Designing a minibinder for the molybdopterin synthase sulfur carrier subunit

Target, the molybdopterin synthase sulfur carrier subunit: MIRVLLFANLQEEAGRSELQIEKENITVAELKDIVATEYNVPVLAPIMVAINEEYANEDDTIQSGDVVALIPPVSGG

Starting binder: MSEEEEKEVARRLRKIIKKIKKDPEEAKKMLRELKKEFPELKNFVQTLIDIIDMPEDARRAKRRLLELALFRYAMESLSPEDYEELAEEVKKNV

The two are predicted to dock like this:
Amino acid sequence: MIRVLLFANLQEEAGRSELQIEKENITVAELKDIVATEYNVPVLAPIMVAINEEYANEDDTIQSGDVVALIPPVSGG
Amino acid sequence: MSEEEEKEVARRLRKIIKKIKKDPEEAKKMLRELKKEFPELKNFVQTLIDIIDMPEDARRAKRRLLELALFRYAMESLSPEDYEELAEEVKKNV
Repeated sequence: MIRVLLFANLQEEAGRSELQIEKENITVAELKDIVATEYNVPVLAPIMVAINEEYANEDDTIQSGDVVALIPPVSGG
Repeated sequence: MSEEEEKEVARRLRKIIKKIKKDPEEAKKMLRELKKEFPELKNFVQTLIDIIDMPEDARRAKRRLLELALFRYAMESLSPEDYEELAEEVKKNV
């Protein structure tokens, strides 16, 4: 299970502070797709992703048990 | 934001960060005031509030996430020097 932490407008859009995703061995890009399509959270390109508190790139992989934080851009509504 | 407004925000963030461990409710109150004064920063400021609300036993995670959120803000708004000062304050006070 992957834990996805949501902040600010992402938390509001999801109606919760955290998602639990039953996946393993997926990329950051794939995670963003899952969040956008299955949880209807608008994960725009400028979202910063951290895996286990470390900055991550689109090609980095996420394993079961990882904690993924989605940090929205500074501005916005 | 003007460069002068960015410096003011950095000064206010430093004061707020110093309070996170000792008085997180006051830190959040100060952040809500900052959000009202600078609505263009509302996602960033709300992210900081949400991180402060994480469980107390997640202290290392709070510190790292605050550093990342500040890094995100610095990429859009701060000088490298202001980011370094704020990040160091997080290490001392969170």

All structures and binding changes here are computed predictions, not measurements.

Problem: Does R60N/A61M/E76P help or hurt the starting binder, our first template?

Solution: It hurts predicted binding. In the binder's fourth helix, M61 adds target V67 to its contact with E53, and position 60 still only grazes E53. P76 loses its hold on target V74, and proline may also disturb the helix.

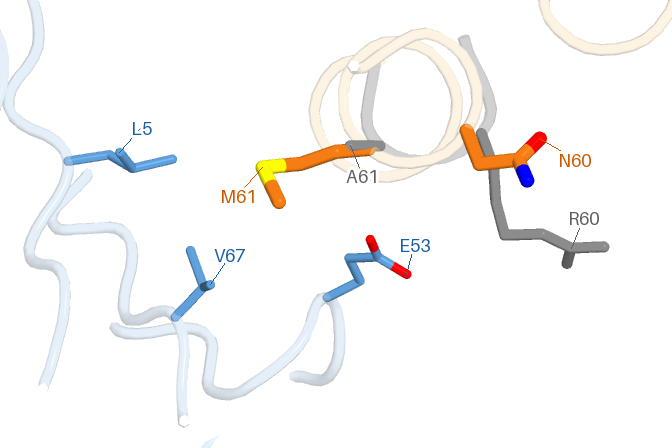
A61M and R60N near target L5, E53 and V67, with old side chains gray, new ones orange and target residues blue. The close-ups each come from a single predicted structure, whose polar contacts are dashed; only those that persist from model to model count as bonds in the text.

Problem: What does D50V/Y73F do to affinity?

Solution: It lowers predicted affinity sharply, leaving no reliable binding pose. In the template, third-helix D50 rests against target F7 and hydrogen-bonds to the backbone of A8, while Y73 touches target V74. Valine cannot make that side-chain bond, a plausible cause.

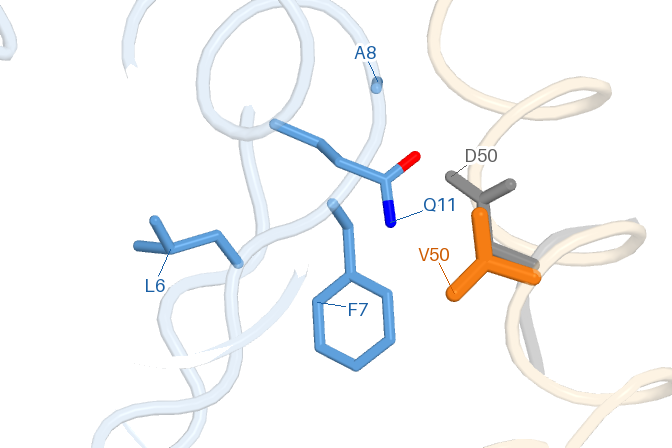
D50V near target L6, F7, A8 and Q11.

Problem: Is it true that N43K/I51G/L68V/R72W would leave binding unaffected?

Solution: No, predicted binding drops steeply and the binder's placement becomes uncertain. Four contacting residues change together: N43 lay against target A8, N9 and S75, I51 against F7, L68 against E53, and R72 against M48, I71 and P73. No single substitution can be blamed.

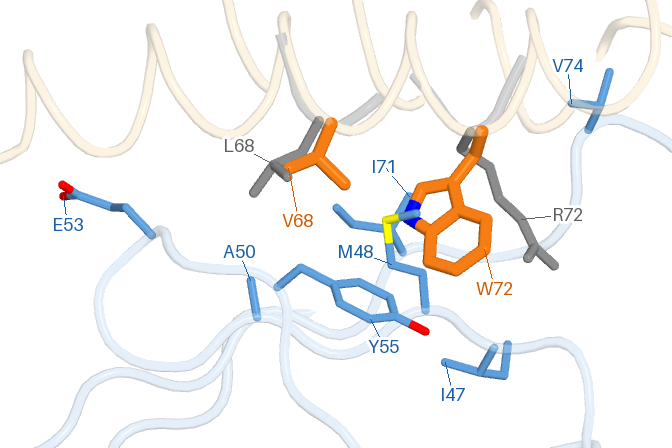
R72W and L68V, overlaid on the template's pose, near target M48, E53, Y55 and I71.

Problem: Does E40D/K42D help or hurt?

Solution: It helps predicted binding, and this variant becomes the template. Both positions previously just brushed the target's tail. Now loop residue D40 makes a backbone hydrogen bond with target S75, and D42 bonds to the backbone of G76. Binder L41 and N43 also gain contacts, so a better-held tail may explain the gain.

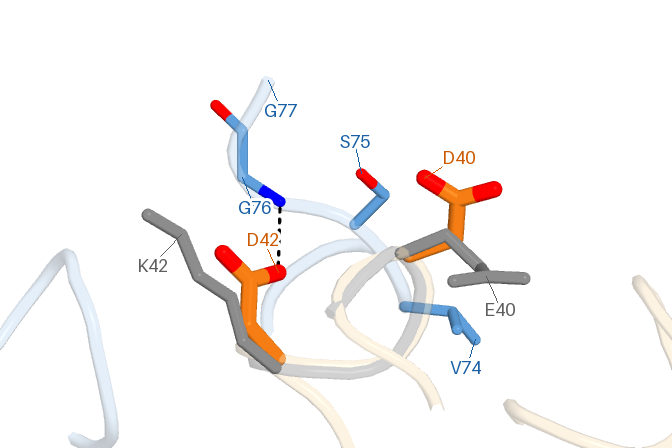
E40D and K42D beside target V74, S75, G76 and G77.

Problem: Tell me what D40E/A58E/A61R/R64K does to affinity.

Solution: It raises predicted affinity, and all four substitutions are kept. Loop residue E58 forms a new salt bridge with target R3. R61 forms another with target E53 and touches V67, though it sits near the like-charged R3. K64 stays against E53 but loses arginine's bond to its backbone, and E40 keeps the S75 bond. The new charge pairs probably outweigh the costs.

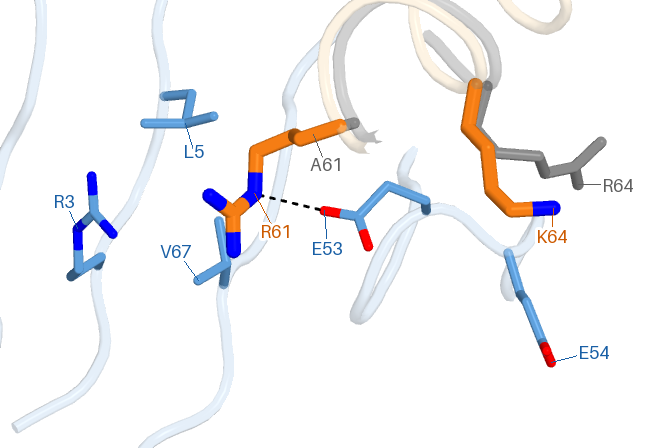
A61R and R64K near target R3, E53, E54 and V67.

Problem: Would D42K/E67R/R72Q leave binding unaffected?

Solution: No, predicted binding rises, giving a new template. The contacts do not explain why. K42 gives up the bond to target G76, and position 67 has no lasting contact before or after. Q72 keeps target M48 but loses P73 and the bond to P46's backbone, while binder N43 loses several tail contacts.

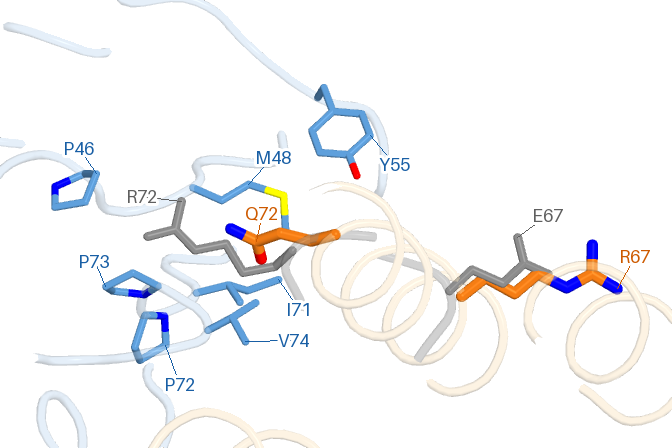
R72Q and E67R with target P46, M48, I71 and P73.

Problem: Does E40K/D50W/I51K/E76K help or hurt?

Solution: It hurts badly in the prediction, with no dependable pose. Tryptophan cannot mimic D50's bond to target A8, and lysines replace I51 beside the aromatic target F7 and E76 beside V74. Any of these could contribute, whereas E40 only skimmed the tail.

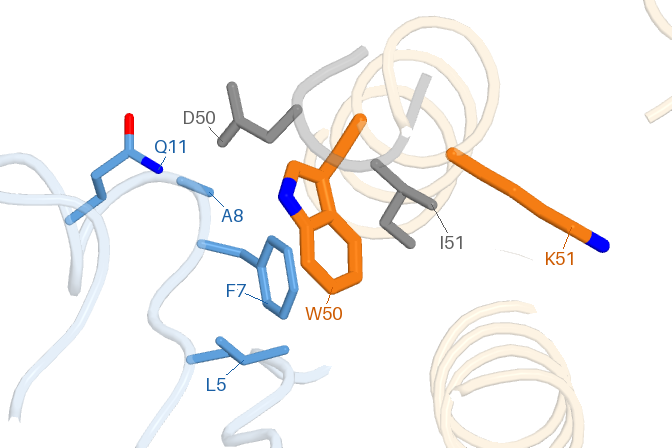
D50W and I51K, overlaid on the template's pose, near target L5, F7, A8 and Q11.

Problem: What happens to affinity with Q72W/S77Y?

Solution: Predicted affinity falls. W72 extends from target M48 to I47, P73 and V74, and Y77 presses on V74, which serine hardly reached. Binder N43, however, loses target N9. The added bulk may unsettle the fit elsewhere.

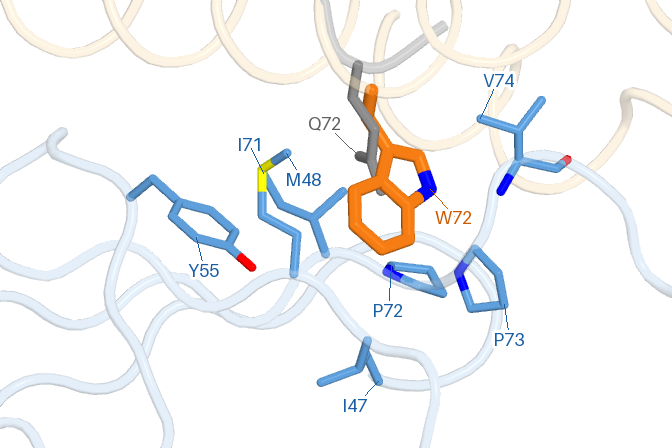
Q72W among target I47, M48, P73 and V74.

Problem: Is it true that D50F/Y73F would leave binding unaffected?

Solution: No, predicted binding drops sharply. F73 touches target V74 just as tyrosine did. F50 keeps target F7 and reaches Q11 and S17, but the A8 hydrogen bond disappears, and binder M54 loses F7. That suggests trouble at position 50, although Y73F also accompanied D50V and cannot be cleared.

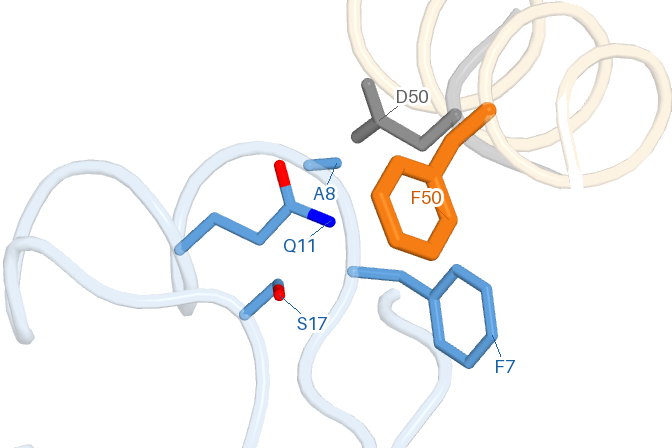
D50F near target F7, A8, Q11 and S17.

Problem: Does D50E/L68F help or hurt?

Solution: It hurts predicted binding greatly. E50 preserves the bond to target A8 and adds Q11, but binder M54 again loses target F7. F68 keeps target Y55 and trades E53 for M48, A50 and I71. Keeping the hydrogen bond is therefore not enough, and either larger side chain may fit poorly.

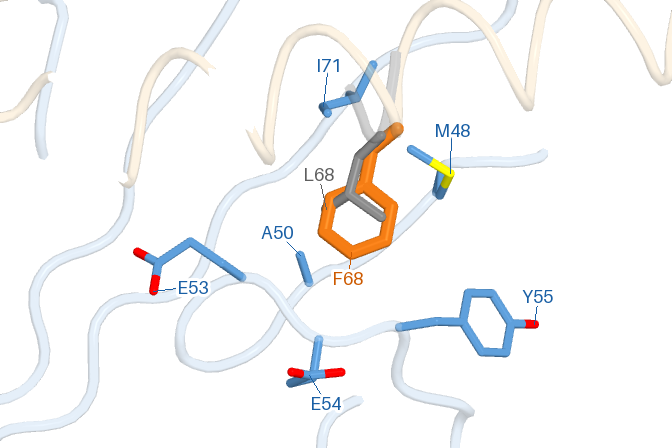
L68F near target M48, A50, E53, Y55 and I71.

Problem: Tell me what T47L/D50Y/L68Y does to affinity.

Solution: It lowers predicted affinity drastically, and no trustworthy pose emerges. T47 and D50 both met target F7, while L68 lay on E53 and Y55. All three replacements are larger, so crowding is a reasonable guess.

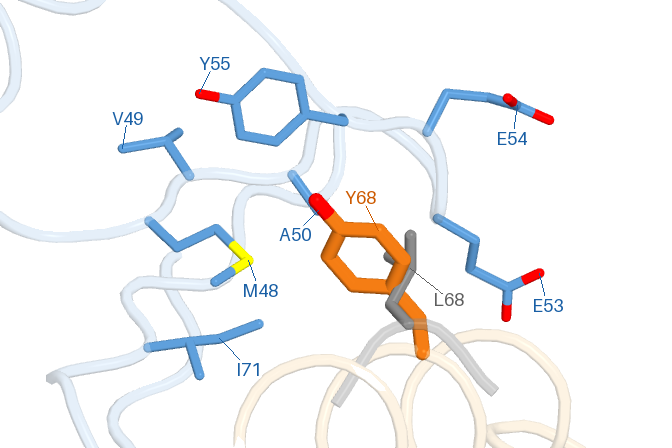
L68Y near target M48, A50, E53 and Y55.

Problem: Would M54N/Q72K leave binding unaffected?

Solution: No, predicted binding drops. K72 touches target M48 as glutamine did, but the polar loop residue N54 leaves target F7, and binder D50 loses F7 too. The salt bridge to target R3 passes from binder E58 to D57. Looser packing around F7 may be responsible.

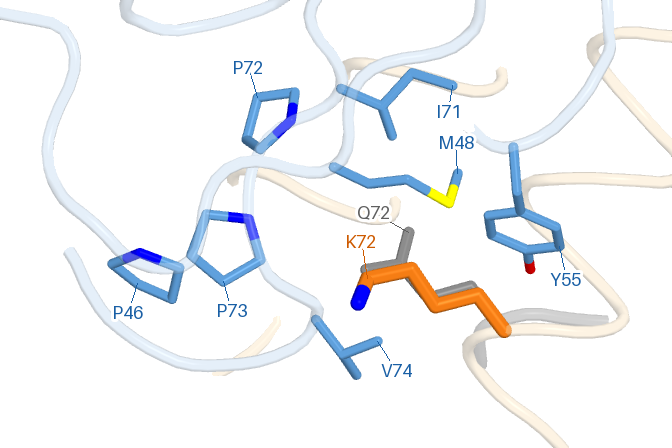
Q72K near target P46, M48, I71 and P73.

Problem: Does F44M/T47Y help or hurt?

Solution: It hurts predicted binding severely, leaving the pose unresolved. In the third helix, F44 covered target V74 and the compact T47 sat against F7. Methionine removes a rigid ring, and tyrosine may be too big for threonine's place.

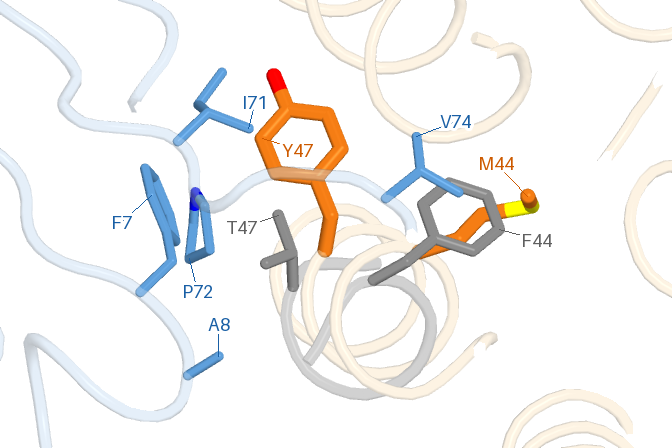
T47Y and F44M, overlaid on the template's pose, near target F7, A8, P72 and V74.

Problem: What does M54L/K64R do to affinity?

Solution: It leaves predicted affinity about unchanged, and the template stays. L54 loses methionine's contact with target F7, while R64 keeps target E53 and adds a salt bridge to E54. The effects may cancel, or both may be small.

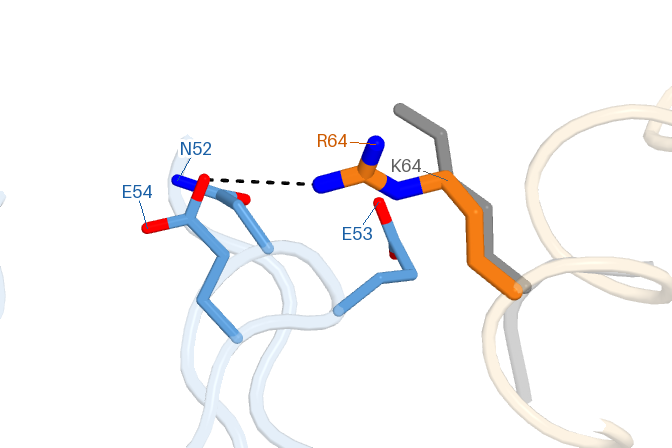
K64R beside target N52, E53 and E54.

Problem: Is it true that F44L/Q46F/D50K/L68Y would leave binding unaffected?

Solution: No, predicted binding drops steeply, without a credible pose. The substitutions alter the residues facing target V74, A8, F7 and Y55 at once, and reverse the charge at binder position 50. Their separate effects cannot be untangled.

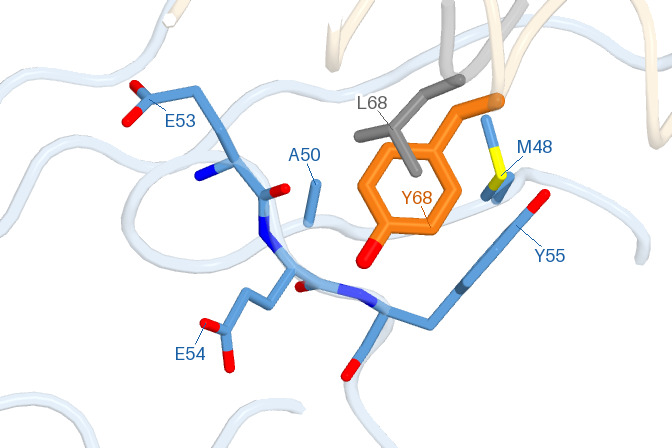
L68Y, overlaid on the template's pose, near target M48, A50, E53 and Y55.

Problem: Does F44M/L65F/L68F help or hurt?

Solution: It hurts predicted binding greatly. M44 keeps target V74, F65 spreads from target E53 to L5, N52, V67 and A69, and F68 adds A50 and I71. But the binder shifts: despite new hydrogen bonds to the tail, its N43, Q46 and T47 lose target N9, A8 and F7, respectively. The new rings may lever the third helix away.

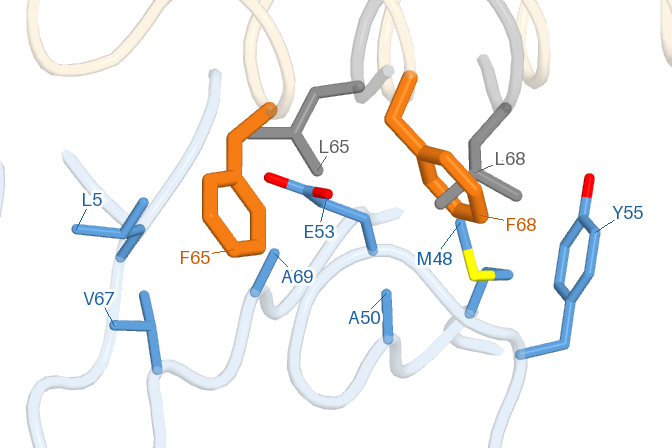
L65F and L68F near target L5, A50, E53, Y55, V67 and A69.

The best design is the template reached with D42K/E67R/R72Q, and its predicted binding is far better than the starting binder's. Positions 40 and 42 are back to their original residues, so the net change is A58E/A61R/R64K/E67R/R72Q.

Final binder: MSEEEEKEVARRLRKIIKKIKKDPEEAKKMLRELKKEFPELKNFVQTLIDIIDMPEDERRRKRKLLRLALFQYAMESLSPEDYEELAEEVKKNV

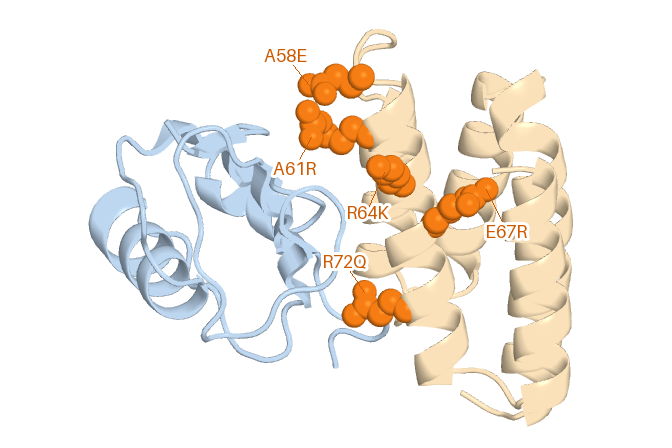
The final complex, with the target pale blue, the binder pale orange and side chains that differ from the start as orange spheres.

The predictions favor keeping the binder's third helix snug against target F7, A8 and N9. That means polar N43 and Q46, compact T47, hydrophobic I51, and D50 bonded to the backbone of A8, with loop residue M54 also covering F7. Target V74 is best met by aromatic F44 and Y73, together with E76.

Along the target's strands and the adjoining loop, the predictions favor complementary charges and moderate size: acidic E58 for target R3, basic R61 and lysine or arginine at 64 near target E53, leucines at 65 and 68, and glutamine at 72 against target M48.

They argue against replacing binder F44, T47, D50, I51 or L68, since every variant that did so fared far worse, and against adding rings at 65, 72 or 77 merely to touch more surface. Because substitutions always came in groups, these are patterns rather than proof about any single position.